The target is a rhodanese domain-containing protein from Eggerthellales, possibly a single domain of it. Its binding site combines a strand near the N-terminus, a hydrophobic patch and charged helix surfaces.

Target sequence: MAAQIVDAQFVRSHIGKLPIIDVRPAELYDEGHIPTAINVCVADFDRYGAEEADEFSKECRRHAFTEECPIIVYCQVGRHAKQACDLLEAEGYQHLYLYLGSFDDWASDPENPIEK

Starting minibinder, 64 residues: GELDGFSDAQFARLARNFDALMREQEKYGSQSENDARFIREVKAQLFADPRFRRFYEAEMAKRQ

Modelled complex:
Amino acid sequence: MAAQIVDAQFVRSHIGKLPIIDVRPAELYDEGHIPTAINVCVADFDRYGAEEADEFSKECRRHAFTEECPIIVYCQVGRHAKQACDLLEAEGYQHLYLYLGSFDDWASDPENPIEK
Amino acid sequence: GELDGFSDAQFARLARNFDALMREQEKYGSQSENDARFIREVKAQLFADPRFRRFYEAEMAKRQ
Repeated sequence: MAAQIVDAQFVRSHIGKLPIIDVRPAELYDEGHIPTAINVCVADFDRYGAEEADEFSKECRRHAFTEECPIIVYCQVGRHAKQACDLLEAEGYQHLYLYLGSFDDWASDPENPIEK
Repeated sequence: GELDGFSDAQFARLARNFDALMREQEKYGSQSENDARFIREVKAQLFADPRFRRFYEAEMAKRQ
């Protein structure tokens, strides 16, 4: 199933309730991320191809997420999060939430908490 | 639909965020099949909701 598009209000209401994956490079994650998010970097598929996709999928499985587990996925502006959702969907994950506005949208609202 | 329960303010913000993605693609053109596929698929998901289409058209009109 295609990932369901969600916004900042959905993400805020599910902090601590659903796993949140930040697929940005670690440097950006370290500068600030959505509370409780874990960092699993997805490489730019346009450049790196299937080997980087396999590594991303393996790292997600190391966090013990089951295919039935709902997961929120975000990046900086949405593009890489969609790619990550497509990879996870191909691996059998069934309940993916794409935070399309991603961290740029999150950070644009000063009331949204940011974790370092 | 997947956007059920979105308020007018949520639709407006989602439309601004999608417009920003469209502007980025327009500036650089179609750089790869994956970029074009991303925009096409996300647009199809969002425009399946006629309320989103209305807010997106309003956001585009602000550029004029």

Initially, the binder's N-terminal loop lies against target Gln4 and Asp7, its first helix meets target Asp105, and its second helix covers target Ile5, Arg79, Lys82 and Leu100. All structures and binding effects here are computed, not measured. Each step makes mutations in the current lead, the best binder so far.

Would Arg13→Lys/Glu26→Ala/Arg53→Ala make the binder better?

Prediction: Probably not; it looks about the same, and the starting design stays. Lys13 keeps the salt bridge to target Asp105 but loses arginine's hydrogen bonds to that residue's backbone and to target Ser108. Binder positions 26 and 53 have no steady contact before or after. Positive charge may be what matters most at position 13.

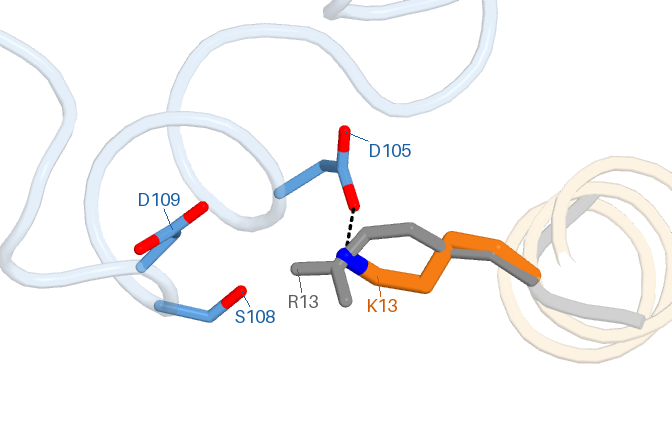
Arg13→Lys beside target Asp105, Ser108 and Asp109, with the old side chain gray, the new one orange and target residues blue. Here and below, any dashes link polar atoms that lie close in one sampled model; a bond that most other predictions lack is treated as absent in the text.

Is the Glu2→Trp/Asp35→Gln/Phe38→Trp variant a stronger binder?

Prediction: No, it is far weaker and cannot be placed reliably on the target. In the current lead, Glu2 rests on target Gln4, Asp35 pairs with target Arg79, and Phe38 fits against target Gly78, Arg79 and Lys82. The tryptophans may be too bulky, and neutral glutamine cannot form a salt bridge.

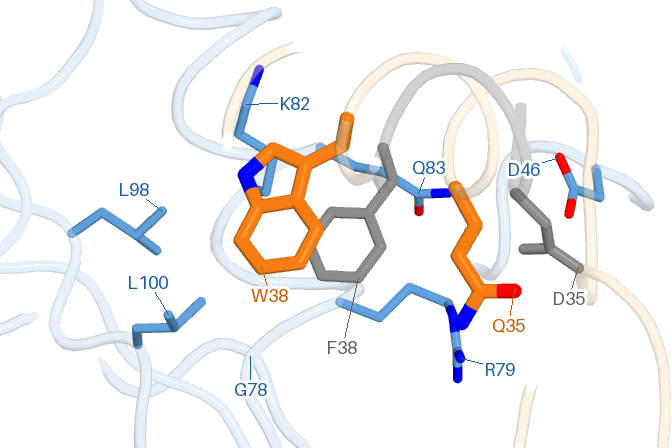
Phe38→Trp and Asp35→Gln, overlaid on the earlier pose, near target Asp46, Arg79 and Lys82.

Is Glu24→Arg/Phe38→Met/Glu41→Leu a gain or a loss for binding?

Prediction: Seemingly a large loss, with no dependable bound arrangement. Binder Glu24 has no steady contact, but replacing Glu41 removes a salt bridge to target Lys82, and the Phe38 ring goes too. The added net positive charge may suit this basic patch poorly.

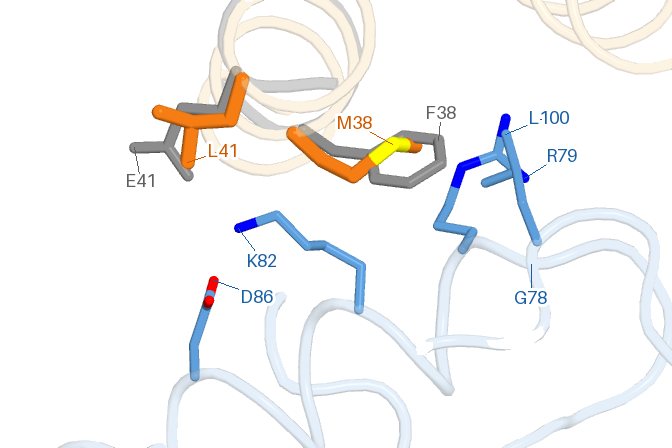
Phe38→Met and Glu41→Leu, overlaid on the earlier pose, near target Arg79, Lys82 and Asp86.

How does the Glu2→Val/Gln25→Asn variant bind compared with the current lead?

Prediction: It binds far more tightly and becomes the current lead. Glu2 touched target Gln4 and hydrogen-bonded to the Ile5 backbone. Val2 makes a backbone hydrogen bond to target Gln4 and also nestles against Val6, Phe10 and Tyr97. Binder position 25 has no steady contact either way, so valine, hydrophobic and well suited to an extended backbone, is the likelier contributor, though it is not tested alone.

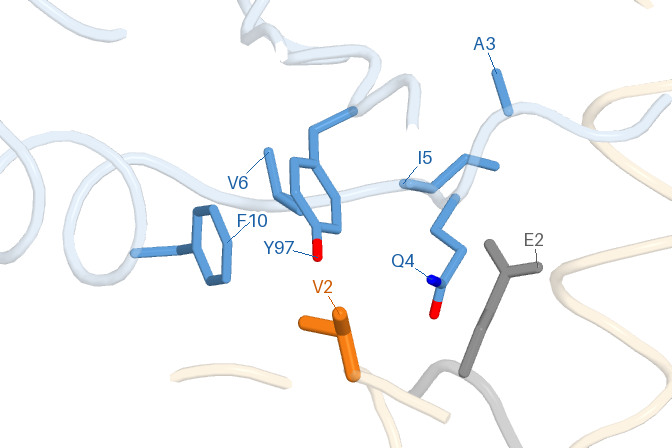
Glu2→Val among target Gln4, Val6, Phe10 and Tyr97.

Does Val2→Pro/Leu14→Phe/Asn17→Lys reduce the binder's affinity for the target?

Prediction: Yes, sharply, and no convincing complex forms. Proline lacks a backbone NH and may disrupt Val2's pairing with the target strand. Binder Leu14 only grazes target Ile5 and Leu100, while Asn17 hydrogen-bonds to target Asp105; larger replacements could disturb either spot.

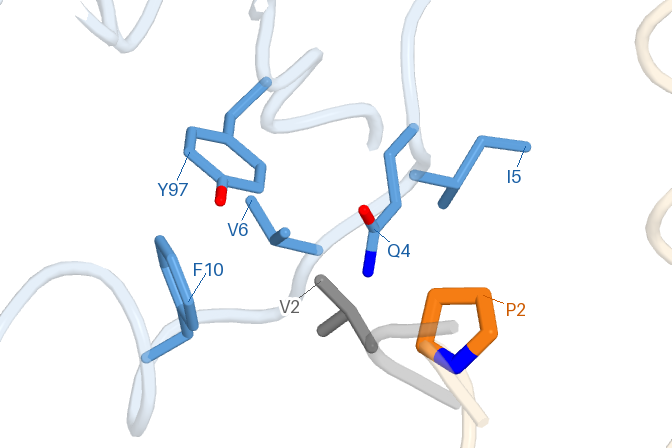
Val2→Pro beside target Gln4, Ile5 and Val6.

Could Phe6→Arg/Phe38→Tyr/Val42→Ala cost the binder some of its grip?

Prediction: Yes, the grip loosens and the binder shifts. Arg6 gains a salt bridge to target Asp7 but loses phenylalanine's contact with target Val6. Tyr38 reaches target Leu98 instead of Leu100. Where Val42 covered target Ile5 and Leu100, Ala42 scarcely reaches Ile5. The lost hydrophobic packing may outweigh the new charge pair.

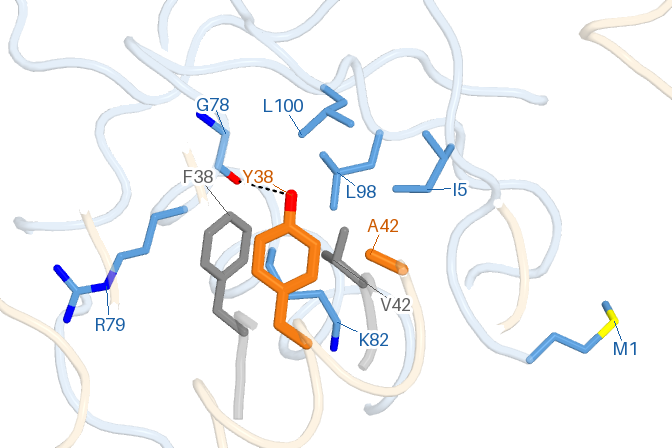
Phe38→Tyr and Val42→Ala near target Ile5, Lys82, Leu98 and Leu100.

Would Val2→Leu/Arg40→Glu/Gln45→Asp make the binder better?

Prediction: Probably not; it looks far worse. Leu2 lacks valine's backbone hydrogen bond to target Gln4 and its contact with target Val6. Asp45 still touches target Ile5 but loses glutamine's hydrogen bonds to the Ala3 and Ile5 backbone, plausibly because its side chain is shorter and has no donor. Binder position 40 stays out of steady contact.

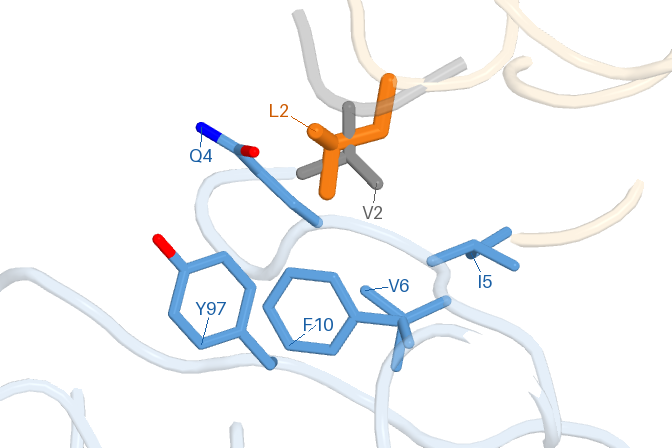
Val2→Leu among target Gln4, Val6, Phe10 and Tyr97.

Is the Leu21→Phe/Glu24→Ser/Phe38→Met variant a stronger binder?

Prediction: Yes, stronger, and it becomes the current lead. Leu21 only brushed target Leu100, whereas Phe21 lies against target Gly78, Arg79 and Leu100, the surface Phe38 used to cover. Met38 sits on target Lys82 and Gln83, and Ser24, like the glutamate before it, makes only glancing contact. Phe38→Met also appeared in a much poorer variant, so its effect may depend on context: here another ring takes over the vacated patch.

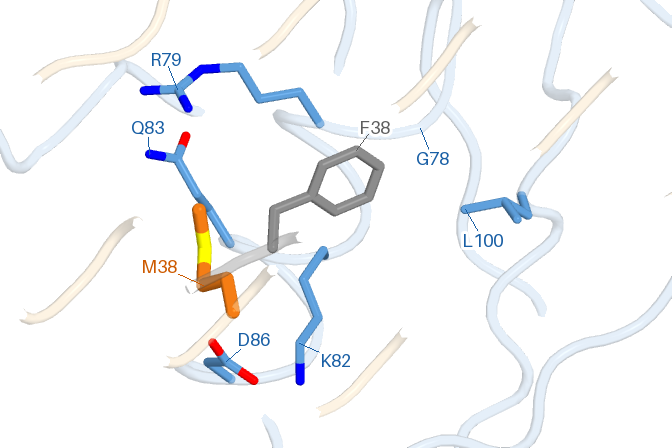
Phe38→Met near target Arg79, Lys82, Gln83 and Leu100.

Would you call Phe11→Leu/Asn25→Tyr a gain or a loss for binding?

Prediction: Seemingly a gain, and both mutations carry forward. Binder position 11 has no steady contact in either form. Asn25 by now hydrogen-bonds to target Arg79; Tyr25 keeps only the packing, while binder Ser24 picks up a hydrogen bond to that arginine. Binder Asn17 also bonds to target Asp105. These adjustments may explain the gain, although binder Asp35 loses its salt bridge and Val2 some packing.

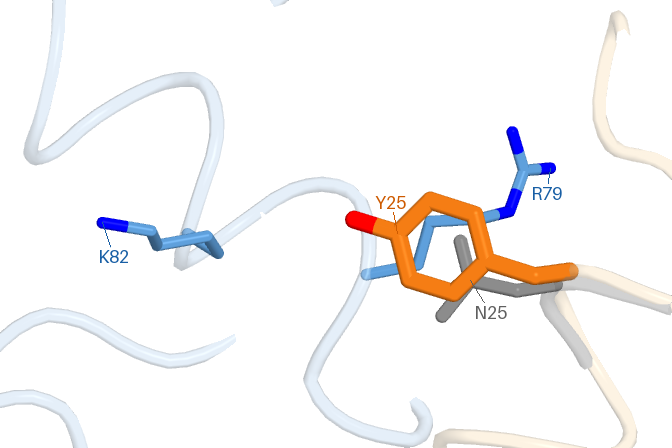
Asn25→Tyr beside target Arg79 and Lys82.

How does the Phe21→Ser/Arg37→Trp/Val42→Trp variant compare with the current lead?

Prediction: It binds far more weakly, and its placement is uncertain. Serine removes the ring at position 21, and Trp37 cannot keep arginine's salt bridge to target Asp86. Trp42 may be too large for valine's place among target Ile5, Lys82 and Leu100.

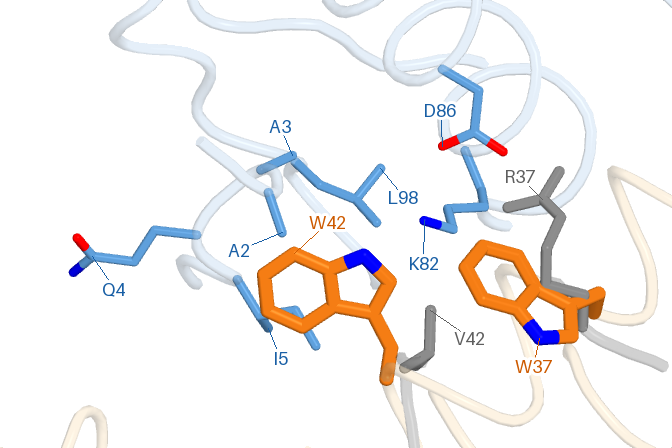
Val42→Trp and Arg37→Trp, overlaid on the earlier pose, near target Ile5, Lys82 and Asp86.

Does Val42→Leu/Leu46→Met reduce the binder's affinity?

Prediction: Yes, greatly. Leu42 keeps valine's contact with target Lys82 but loses Ile5 and Leu100. Met46 retains leucine's contact with target Ile5 and adds Leu100, evidently without compensating. Both swaps are conservative, which suggests that shape matters here as well as hydrophobicity.

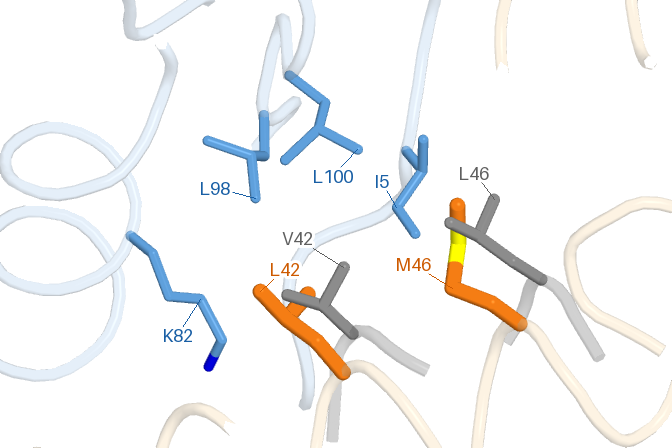
Val42→Leu and Leu46→Met near target Ile5, Lys82 and Leu100.

Could Val2→Gln/Tyr25→Asp/Val42→Asn cost the binder some of its grip?

Prediction: Yes, much of it, leaving no trustworthy pose. The original residues rest on the target: Val2 on Gln4, Tyr25 on Arg79, and Val42 on Ile5, Lys82 and Leu100. All become more polar. Burying an asparagine amide against hydrophobic side chains is probably costly, though its share cannot be separated.

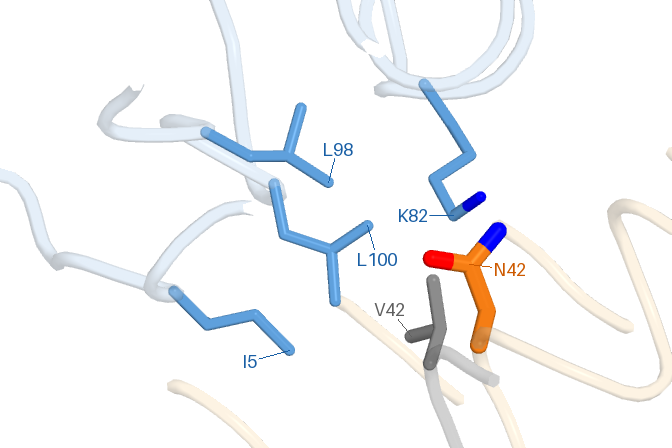
Val42→Asn among target Ile5, Lys82, Leu98 and Leu100.

Would Phe21→Glu/Met38→Ser make the binder better?

Prediction: Probably not; it looks far worse, with no clear docking position. Glutamate might seem a partner for target Arg79, but it lacks the flat nonpolar face that Phe21 lays over target Gly78, Arg79 and Leu100. Serine is probably too short to replace Met38 against target Lys82 and Gln83.

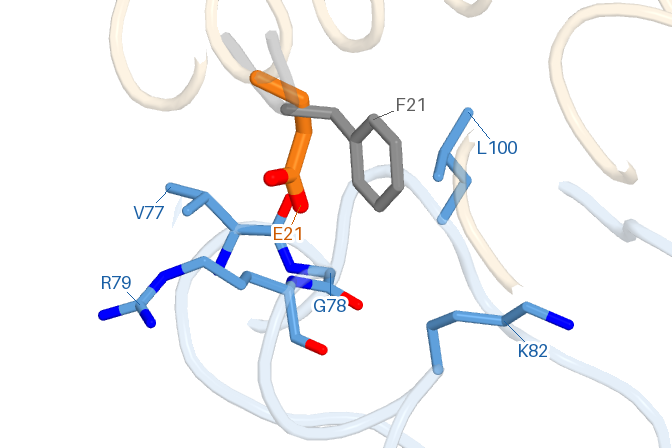
Phe21→Glu, overlaid on the earlier pose, near target Gly78, Arg79 and Leu100.

Is the Glu41→Gly/Gln45→Ile variant a stronger binder?

Prediction: No, it is much weaker. Gly41 gives up glutamate's packing and salt bridge with target Lys82, and may also destabilize the binder's helix. Ile45 still touches target Ile5, but glutamine's hydrogen bonds to the target backbone disappear. As with aspartate earlier, contact without those bonds may be insufficient.

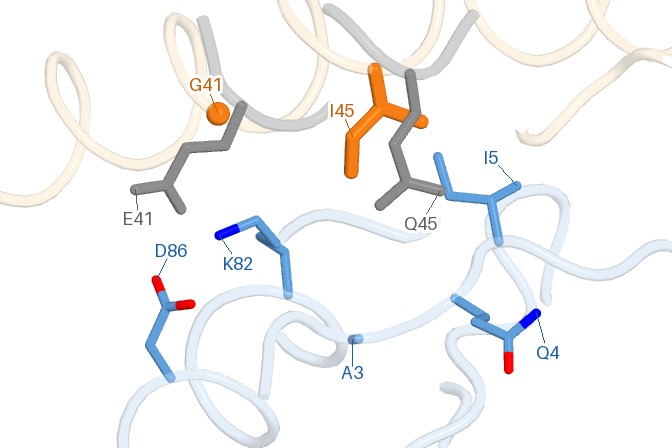
Gln45→Ile and Glu41→Gly near target Ala3, Ile5 and Lys82.

Is Leu14→Gln/Phe21→Arg/Asp35→Glu a gain or a loss, in your view?

Prediction: Seemingly a heavy loss, and the bound geometry is unresolved. In the current lead, Leu14 hardly meets the target and Asp35 has no steady contact. Suspicion therefore falls on Arg21, which would replace a well-packed ring with a positive charge next to target Arg79.

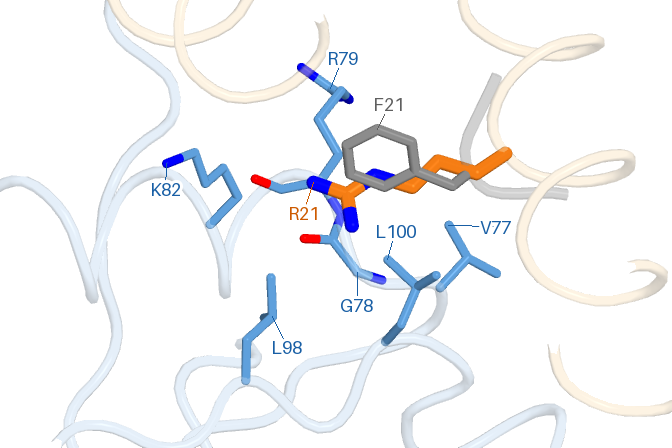
Phe21→Arg, overlaid on the earlier pose, near target Arg79, Lys82 and Leu100.

How does the Phe21→Leu/Ser30→Asn/Gln45→Arg variant bind relative to the current lead?

Prediction: It binds far more weakly. Leu21 touches target Arg79 but misses Gly78 and Leu100, which the ring reached. Arg45 keeps the hydrogen bond to the backbone of target Ala3 and loses that to Ile5. Binder position 30 remains peripheral, so the other two mutations are the likelier causes.

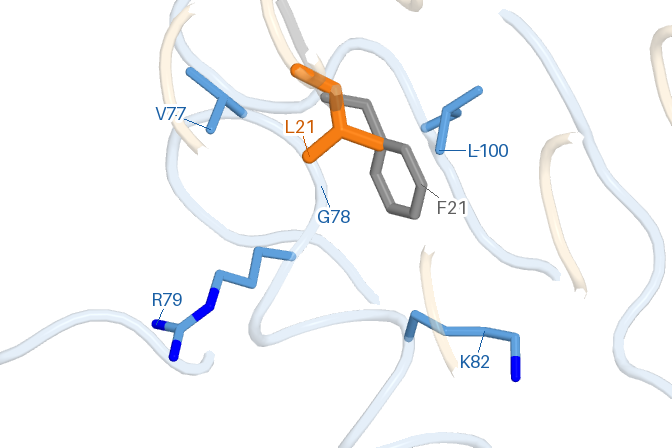
Phe21→Leu beside target Gly78, Arg79 and Leu100.

Does Arg13→Glu/Phe21→Ala reduce the binder's affinity?

Prediction: Yes, severely, and no reliable complex emerges. Arg13 forms salt bridges with target Asp105 and Asp109, which would be expected to repel glutamate. Alanine also strips away the ring that covers target Gly78, Arg79 and Leu100. Either change could account for the loss.

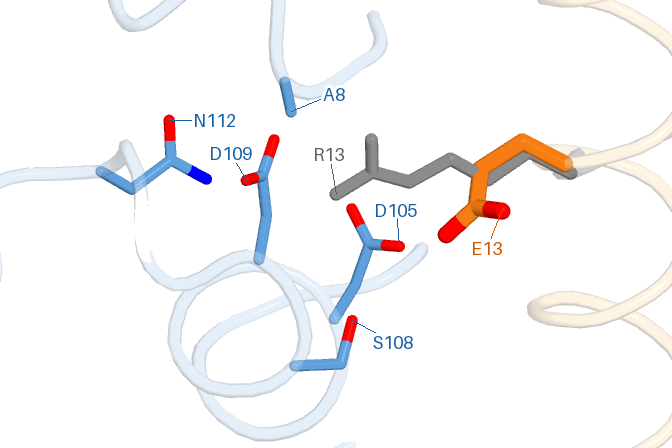
Arg13→Glu, overlaid on the earlier pose, near target Asp105, Ser108 and Asp109.

Could Asn17→Thr/Tyr25→Phe/Asn34→His cost the binder some of its grip?

Prediction: Yes, the grip loosens. Thr17 stays against target Gly101 and Asp105 but lacks asparagine's hydrogen bond to Asp105. Phe25 rests on target Arg79 as tyrosine did, and His34 gains contact with target Phe45. Binder Ser24 loses its hydrogen bond and Arg37 its salt bridge, so lost polar interactions may explain the decline.

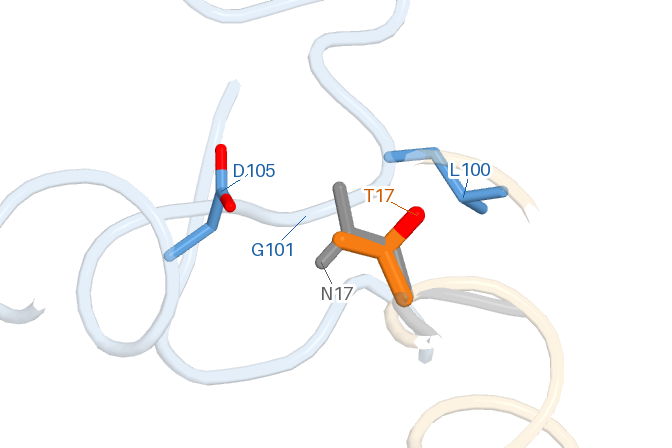
Asn17→Thr beside target Leu100, Gly101 and Asp105.

The best design overall comes from the ninth step. It carries Glu2→Val/Phe11→Leu/Leu21→Phe/Glu24→Ser/Gln25→Tyr/Phe38→Met relative to the start and is predicted to bind far better, with a confidently modelled interface.

Final sequence: GVLDGFSDAQLARLARNFDAFMRSYEKYGSQSENDARMIREVKAQLFADPRFRRFYEAEMAKRQ

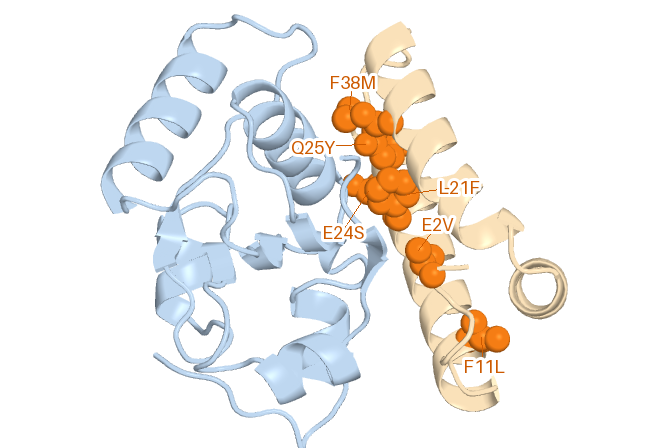
The final complex, with the target pale blue, the binder pale orange and side chains that differ from the start as orange spheres.

For this target, the predictions favor well-fitted hydrophobic side chains: valine at binder position 2 beside the target strand, phenylalanine at 21 over target Gly78, Arg79 and Leu100, methionine at 38 when that ring is present, and compact valine at 42, with Leu46, against target Ile5.

Around these, they favor a positive residue at binder position 13 and asparagine at 17 facing target Asp105, serine at 24 and tyrosine at 25 beside target Arg79, glutamate at 41 for target Lys82, and glutamine at 45 to hydrogen-bond to the target backbone.

They disfavor variants that put proline or larger residues at binder position 2, reverse the charge at 13, remove the ring at 21, change the size or polarity at 42, or replace the amide at 45. Because every step changes several residues at once, these preferences for individual positions remain inferences.